Shaping a nanobody against a rust fungus hydrophobin

The starting design is a 119-residue nanobody that sits against the loops and a short helix of its target, a hydrophobin from Puccinia graminis f. sp. tritici. Nobody has measured binding here; every structure and outcome is a computed prediction.

Target sequence: MNLSSLLGISMVLFSLQLQMAMVESMGCGNAGNDFKYAGCAKHLKKEAFPGGDPRYWSWMMDVIPPPWKTDHYDCKGTNYPYEVCCSIHVENIKNARDTRLAYLCRKPNGANLQL

Starting nanobody: QLQLVESGGGLVQPGGSLRLSCEASGSTISGYLMAWYRQAPGKQRELVAWILGNGLTYYADSVKGRFTISRDNAKNTVYLQMNSLRPEDTAIYYCAAWPLPLPDETFHWGKGTPVTVSS

Predicted structure:
């Protein structure tokens, strides 16, 4: 491989790394391979936890795609303060029980959501 | 159809231990929240613990530190290790499951296994 080919390959690899860095600046590069859809979450309301024990409830949650900020996606300045990385398109996560959210999503660092 | 069968209940003295098992069939449990509930005579059914497929757990305050929920997805089984048992732990213990990938929250119940903690 000549030097020009190596530089061309390097430019392509750099472009791919930049695209990967933009995905990681959305916060999901470290969440695990299955949790690639960035989102911003909030509590909506409490509902009874299933199973008939009235002492326990779940938070019902909403998730939006994170807003674009200049050079990255960010939940700051939204009413949706919890950064999440989800296994499905976040537009499909509406009025979801917190235990379902904890199954579908991780924190950006790959840790489980705190319920 | 998901079916749940509990086992491991019985009579035990205060301070003793029991391990409950809940074997699932008809579907894999990996996408389910798995839970233990209990109901003593004349009382409401109460949540004891739950576990997600990712290992996240919850325990009721009355059992925290004494009971451990675990799951073995390869055996399609959930366990409840009950240590330092007290007379107030006496109840029928039920395994329960509900699917998490779907918005449909169909709840599945086992038949229950009785636990008696008595001198």
């Amino acid at each position: 491989m000549n030097l020009s080919s190596l530089l061309g390959i390097s430019m392509v690899l750099f472009s791919l790394q930049l695209q990967m860095a933009m995905v990681e600046s959305m916060g999901c590069g470290n969440a695990g391979n299955d949790f690639k859809y960035a989102g911003c979450a909030k509590h909506l309301k409490k509902e009874a936890f299933p199973g008939g024990d009235p002492r326990y409830w779940s938070w019902m949650m909403d998730v939006i795609p994170p807003p674009w900020k200049t050079d990255h996606y960010d939940c700051k300045g939204t009413n949706y303060p919890y950064e999440v990385c989800c296994s499905i398109h976040v537009e499909n996560i509406k009025n979801a029980r917190d235990t379902r959210l904890a199954y579908l999503c991780r924190k950006p660092n790959g840790a489980n959501l705190q319920l | 159809q998901l079916q749940l069968v509990e086992s491991g209940g019985g009579l035990v003295q205060p301070g003793g231990s029991l391990r409950l098992s809940c074997e699932a069939s008809g579907s894999t449990i990996s996408g389910y929240l798995m839970a233990w509930y209990r109901q003593a005579p004349g009382k409401q059914r109460e949540l004891v613990a739950w576990i997600l497929g990712n290992g996240l757990t919850y325990y009721a305050d009355s059992v925290k530190g004494r009971f451990t929920i675990s799951r073995d997805n390869a055996k399609n089984t959930v366990y409840l290790q009950m240590n330092s048992l007290r007379p107030e732990d006496t109840a029928i213990y039920y395994c329960a499951a509900w699917p998490l990938p779907l918005p449909d929250e169909t709840f599945h119940w086992g038949k229950g296994t009785p636990v008696t903690v008595s001198s």

Residues are numbered sequentially along each chain, without an antibody numbering scheme. The nanobody's framework meets the target loop running from F49 to Y56: Y37 hydrogen bonds to the backbone of target P50, E46 forms a salt bridge with target R55, and L47 lies against target F49 and Y56. CDR2 and CDR3 touch this loop too, and both reach the target helix carrying T99, R100, A102 and Y103. Each step mutates the template, meaning the best design so far.

What happens with G31→P in CDR1, where the glycine only grazes target Y103? The design ranks about the same, and the template stays. Proline makes equally faint contact, which suggests that this spot can do without glycine's flexibility.

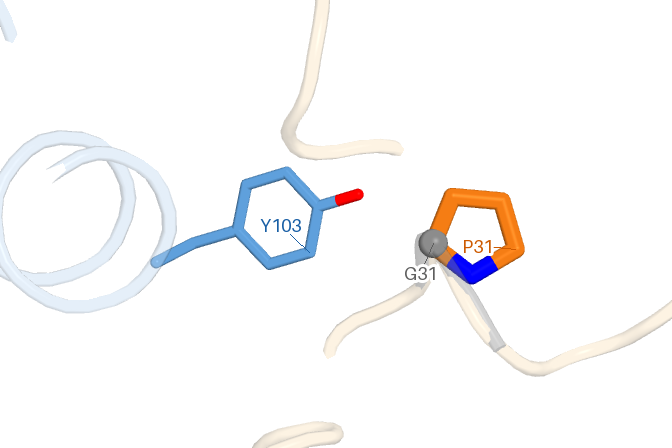
G31→P beside target Y103, with the old residue in gray, the new one in orange and the target in blue. Each close-up shows one of several predicted models, with close polar atoms joined by dashes; a bond that most other predictions lack is treated as absent in the text.

In CDR3, L100 packs against target R100 and Y103, and its backbone hydrogen bonds to that arginine. What does L100→D do? It is predicted to weaken binding greatly, and no reliable pose emerges. An acid beside an arginine looks attractive, but the leucine's nonpolar contact probably matters more than a possible salt bridge.

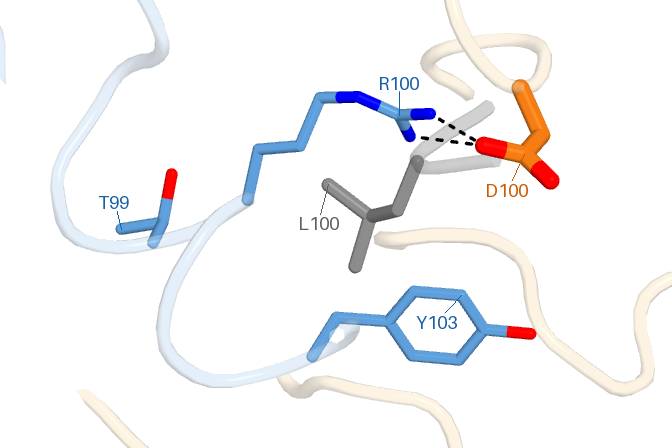
L100→D with target T99, R100 and Y103.

How about L52→S in CDR2, where the leucine just brushes target T99 and A102? This mutation ranks far lower, leaving the nanobody's placement uncertain. Such light contacts do not explain so large a loss; perhaps the leucine fills space or supports its own loop in a way small, polar serine cannot.

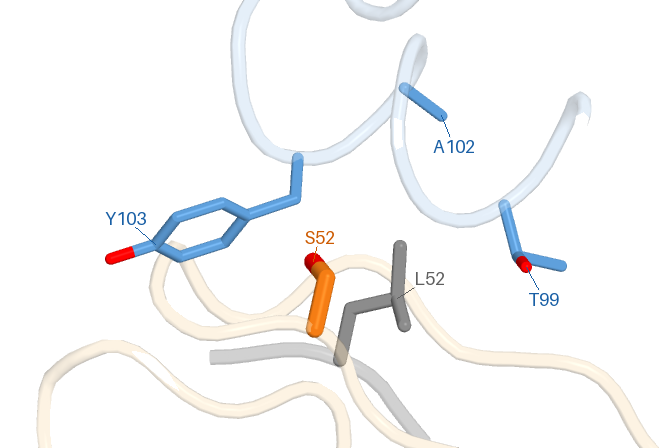
L52→S near target T99, A102 and Y103.

L33 of CDR1 rests on target F49 and T99. What follows from L33→W? Predicted binding weakens sharply, and the complex has no dependable pose. The leucine lies between the target's loop and helix, where there may be too little room for tryptophan's double ring.

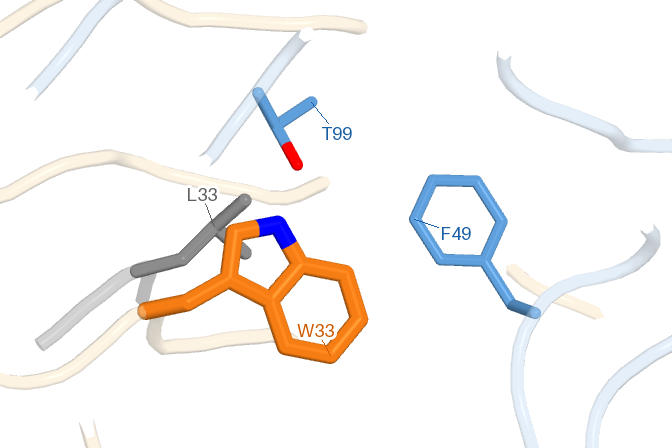
L33→W alongside target F49 and T99.

And F107→P, at a CDR3 ring that lies against target P50 and G51? The design ranks far below the template and cannot be placed with confidence. Proline offers less surface, restricts the backbone and lacks an amide hydrogen, any of which could unsettle the base of CDR3.

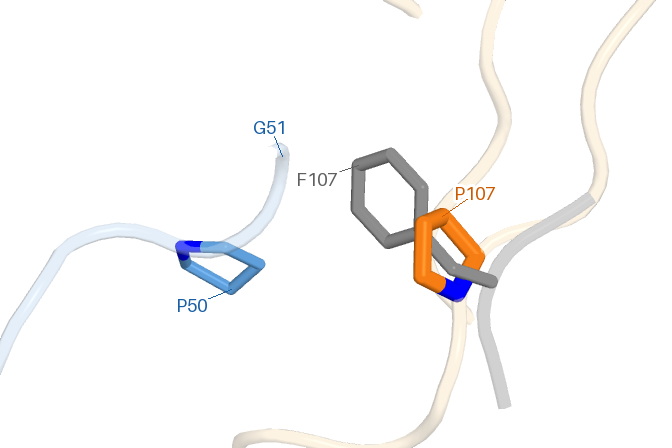
F107→P, laid onto the template's pose, with target P50 and G51.

W98 of CDR3 touches target F49, P50 and R97. How does W98→R fare? It is predicted to weaken binding severely, with no trustworthy arrangement to inspect. A likely reason is that it removes a broad aromatic surface while bringing a positive charge close to target R97.

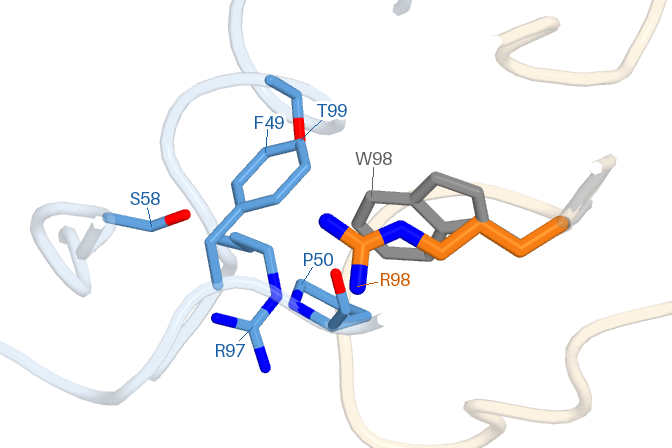
W98→R, laid onto the template's pose, with target F49, P50, S58, R97 and T99.

What if the nanobody's leucine against target R100 and Y103 becomes aromatic, through L100→W? The variant ranks lower. Tryptophan touches both residues and reaches target L104, but the backbone hydrogen bond from this position disappears. Nanobody W98 also loses target F49, and nanobody P101 loses target Y103, so the larger ring seems to shift CDR3 out of its fit.

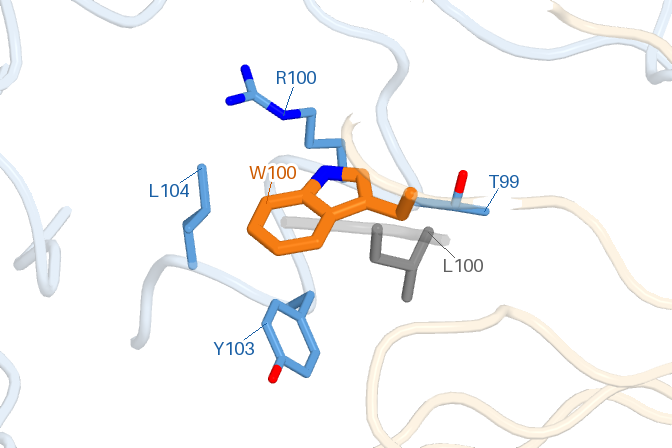
L100→W with target T99, R100, Y103 and L104.

The next step pairs W50→M with L100→Q. The CDR2 tryptophan contacts target F49, T99 and L115, while the leucine sits on target R100 and Y103. What is the combined effect? The pair ranks far lower and yields no credible pose. Both mutations give up nonpolar surface, a plausible cause, but neither can be blamed alone.

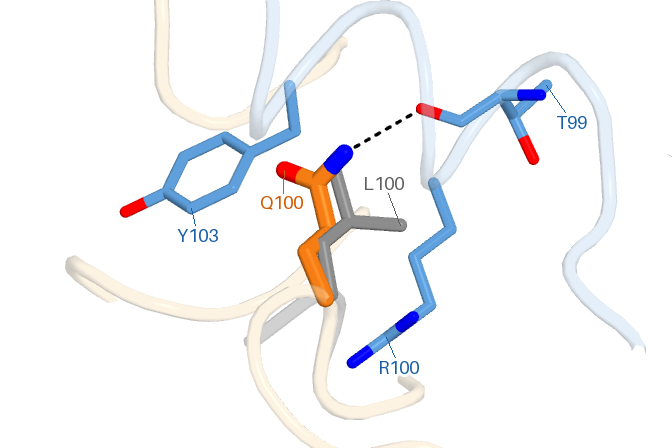
L100→Q near target T99, R100 and Y103.

P103 of CDR3 makes only glancing contact with target R100. What comes of P103→D? The ranking is essentially unchanged, so the starting design is still the template. The backbone of nanobody L102 gains a hydrogen bond to target R100, but the aspartate hardly meets that arginine, which may be why its charge adds nothing evident.

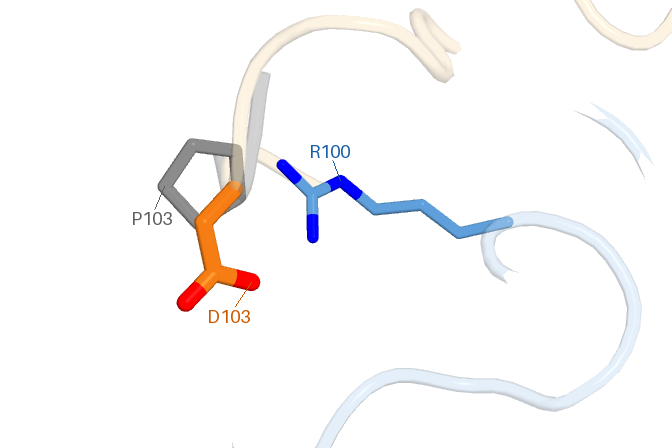
P103→D beside target R100.

What does L52→Y do to the CDR2 position that lightly touches target T99 and A102? Binding is predicted to weaken greatly, and the pose becomes uncertain. With serine and tyrosine both faring badly, the position appears to need a medium-sized, nonpolar side chain.

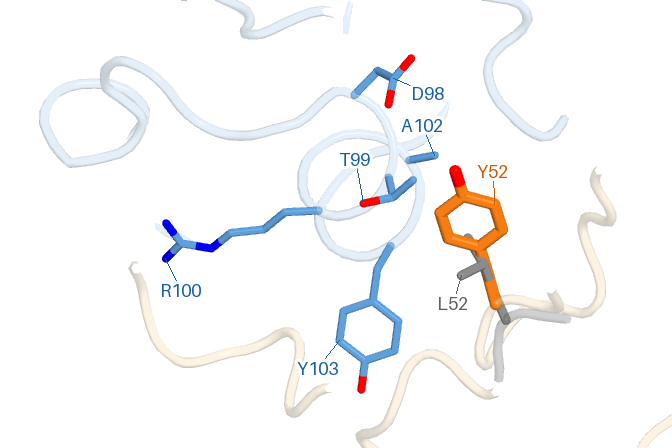
L52→Y among target D98, T99, R100, A102 and Y103.

P101 in CDR3 leans on target Y103 and makes a backbone hydrogen bond to target R100. Where does P101→A land? It ranks higher and becomes the template. Alanine keeps the hydrogen bond, and the backbone of nanobody L102 now bonds to the same arginine, although this position's packing on target Y103 is lost, as is that of nanobody W98 on target R97. A less constrained loop may settle better around the arginine. The added bond is unlikely to be the whole explanation, since it also appears with P103→D.

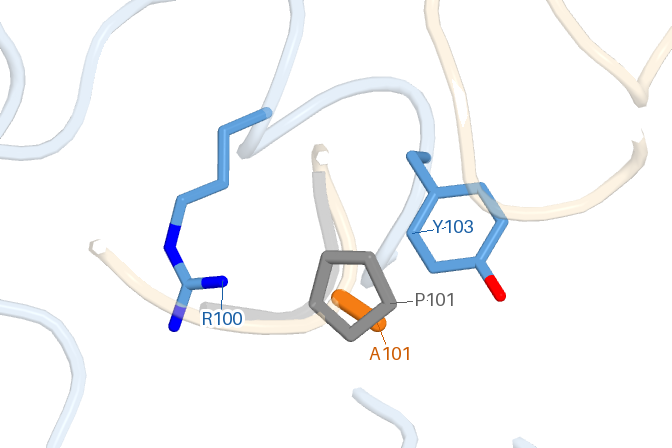
P101→A with target R100 and Y103.

In this template, nanobody L52 rests against target A102. What happens with its isomer, L52→I? The mutation is predicted to strengthen binding and is carried forward. Isoleucine touches target Y103 as well as A102, and nearby nanobody N54 gains a backbone hydrogen bond to target N112. Moving the branch while keeping size and nonpolar character probably improves the fit against the helix.

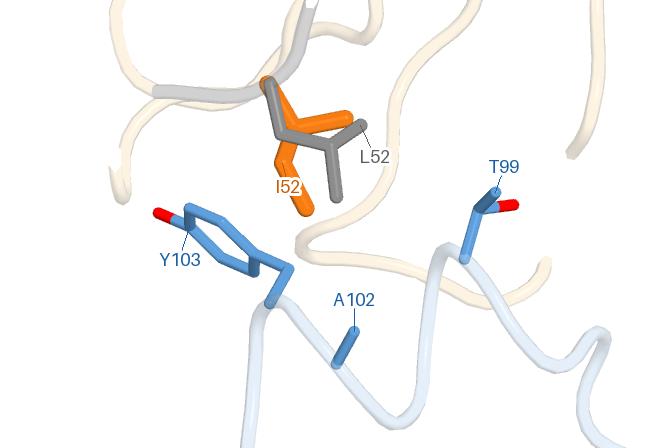
L52→I with target T99, A102 and Y103.

Y58 of CDR2 lies against target Y56, and nanobody A101 now touches target Y103 while bonding to target R100. What do Y58→F and A101→P do together? They rank about level with the template and are not kept. Both new residues preserve those contacts, and nanobody L47 adds packing against target D53. Restoring proline might cost something that phenylalanine repays, but this step cannot separate them.

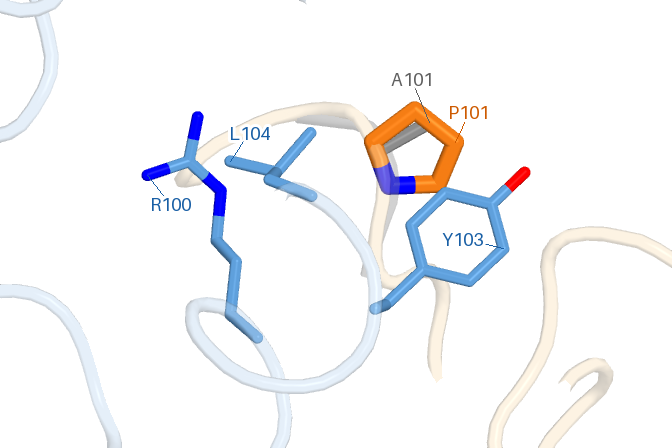
A101→P near target R100, Y103 and L104.

What about A101→Q with P103→Q, replacing that same alanine and the proline that skims target R100? Predicted binding hardly moves, and the template stands. Nanobody Q101 keeps the backbone bond but leaves target Y103, while Q103 finds no lasting partner. Elsewhere, target F49 trades nanobody L47 and W50 for L33, nanobody W50 gains a hydrogen bond to target Y56, and nanobody L100 loses its backbone bond. These shifts may roughly cancel.

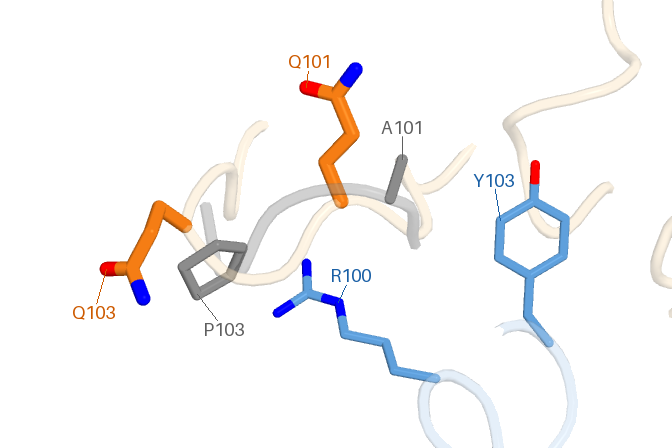
A101→Q and P103→Q with target R100 and Y103.

Now Y58→F comes with F107→L, changing the nanobody's tyrosine on target Y56 and its phenylalanine on target P50 and G51. How does this pair compare? It ranks higher, and both mutations enter the template. F58 keeps target Y56, L107 retains only target P50, and nanobody L47 again picks up target D53. The contacts do not clearly explain the gain, and neither mutation is tested alone, so the credit belongs to the pair.

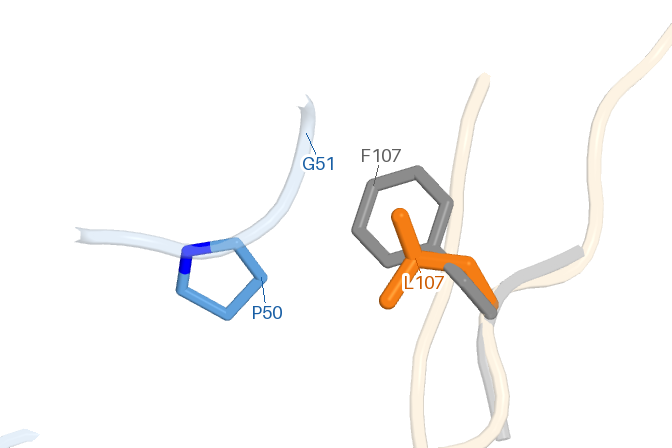
F107→L beside target P50 and G51.

S30 in CDR1 scarcely reaches target Y103. What does S30→Y bring? The design ranks about the same, so serine stays. The tyrosine does pack against target Y103, but a contact at the rim of the interface may contribute little.

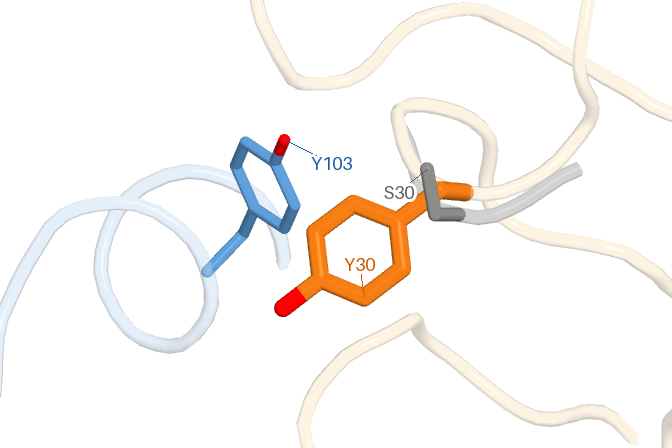
S30→Y next to target Y103.

And L102→S, where the nanobody's backbone hydrogen bonds to target R100? There is no appreciable change in predicted binding, and the template keeps its leucine. Serine makes the same bond, suggesting that the main chain does the work here.

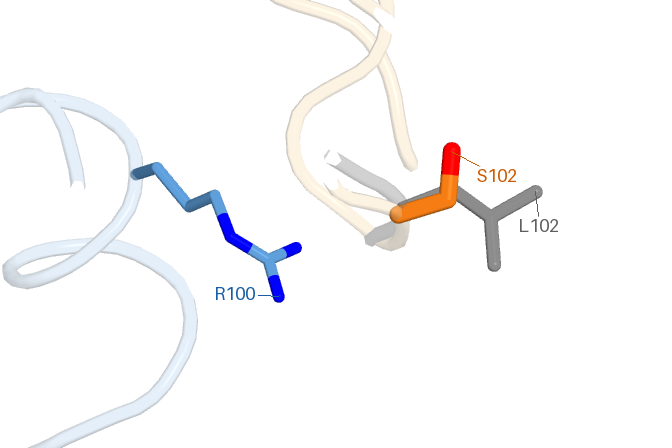
L102→S beside target R100.

Nanobody L33 now contacts target T99, and nanobody L107 contacts target P50. What results from L33→K together with L107→F? The pair is predicted to weaken binding greatly. Lysine still touches target T99 and phenylalanine regains target G51, yet nanobody Y37 loses its hydrogen bond to target P50, and nanobody L47 and W50 both leave target F49. A charge in this nonpolar cluster is the likelier culprit, since earlier templates carry F107, although the step does not isolate it.

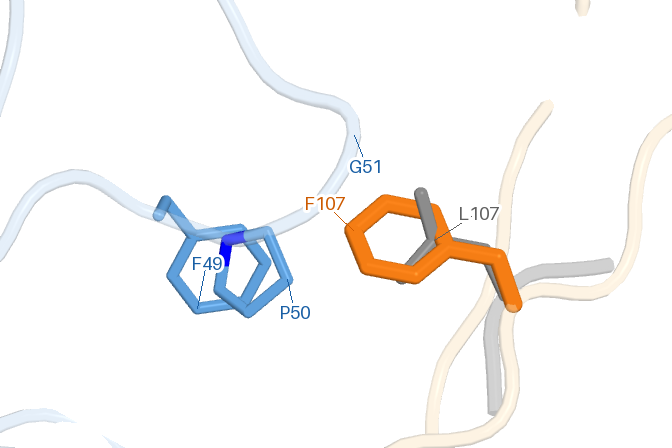
L107→F with target F49, P50 and G51.

The best design overall therefore carries L52→I, Y58→F, P101→A and F107→L. It ranks far higher than the start, and its interface is predicted with confidence.

Final nanobody: QLQLVESGGGLVQPGGSLRLSCEASGSTISGYLMAWYRQAPGKQRELVAWIIGNGLTFYADSVKGRFTISRDNAKNTVYLQMNSLRPEDTAIYYCAAWPLALPDETLHWGKGTPVTVSS

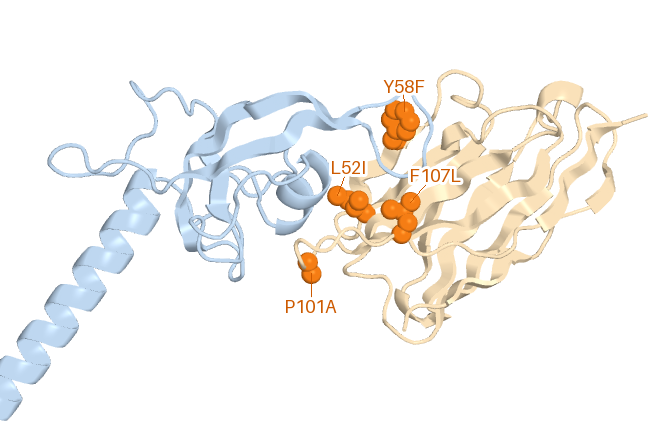
The whole final complex, with the target in pale blue, the nanobody in pale orange and the side chains that differ from the start as orange spheres.

So what does this target want from a binder? The predictions favor a nonpolar surface over target F49, P50, Y56 and T99, supplied by nanobody L33, L47, W50 and W98, with F58 and L107 favored as a pair. Against the helix they favor medium-sized aliphatic side chains: isoleucine at nanobody position 52 and leucine at 100. Target R100 is held by the backbone of nanobody residues 100 to 102, with alanine a good choice at 101. Polar contacts complete the modelled interface, from nanobody Y37, E46, N54 and E105 to target P50, R55, N112 and R97 respectively, though no step mutates them.

On the nanobody, positions 30, 31, 102 and 103 tolerate the mutations tried without benefiting. The predictions argue against tryptophan at 33 or 100, serine or tyrosine at 52, proline at 107, and charge within the nonpolar surface, whether arginine at 98, aspartate at 100 or probably lysine at 33. They favor modest changes of shape that keep this surface nonpolar and leave the CDR3 backbone free to meet target R100.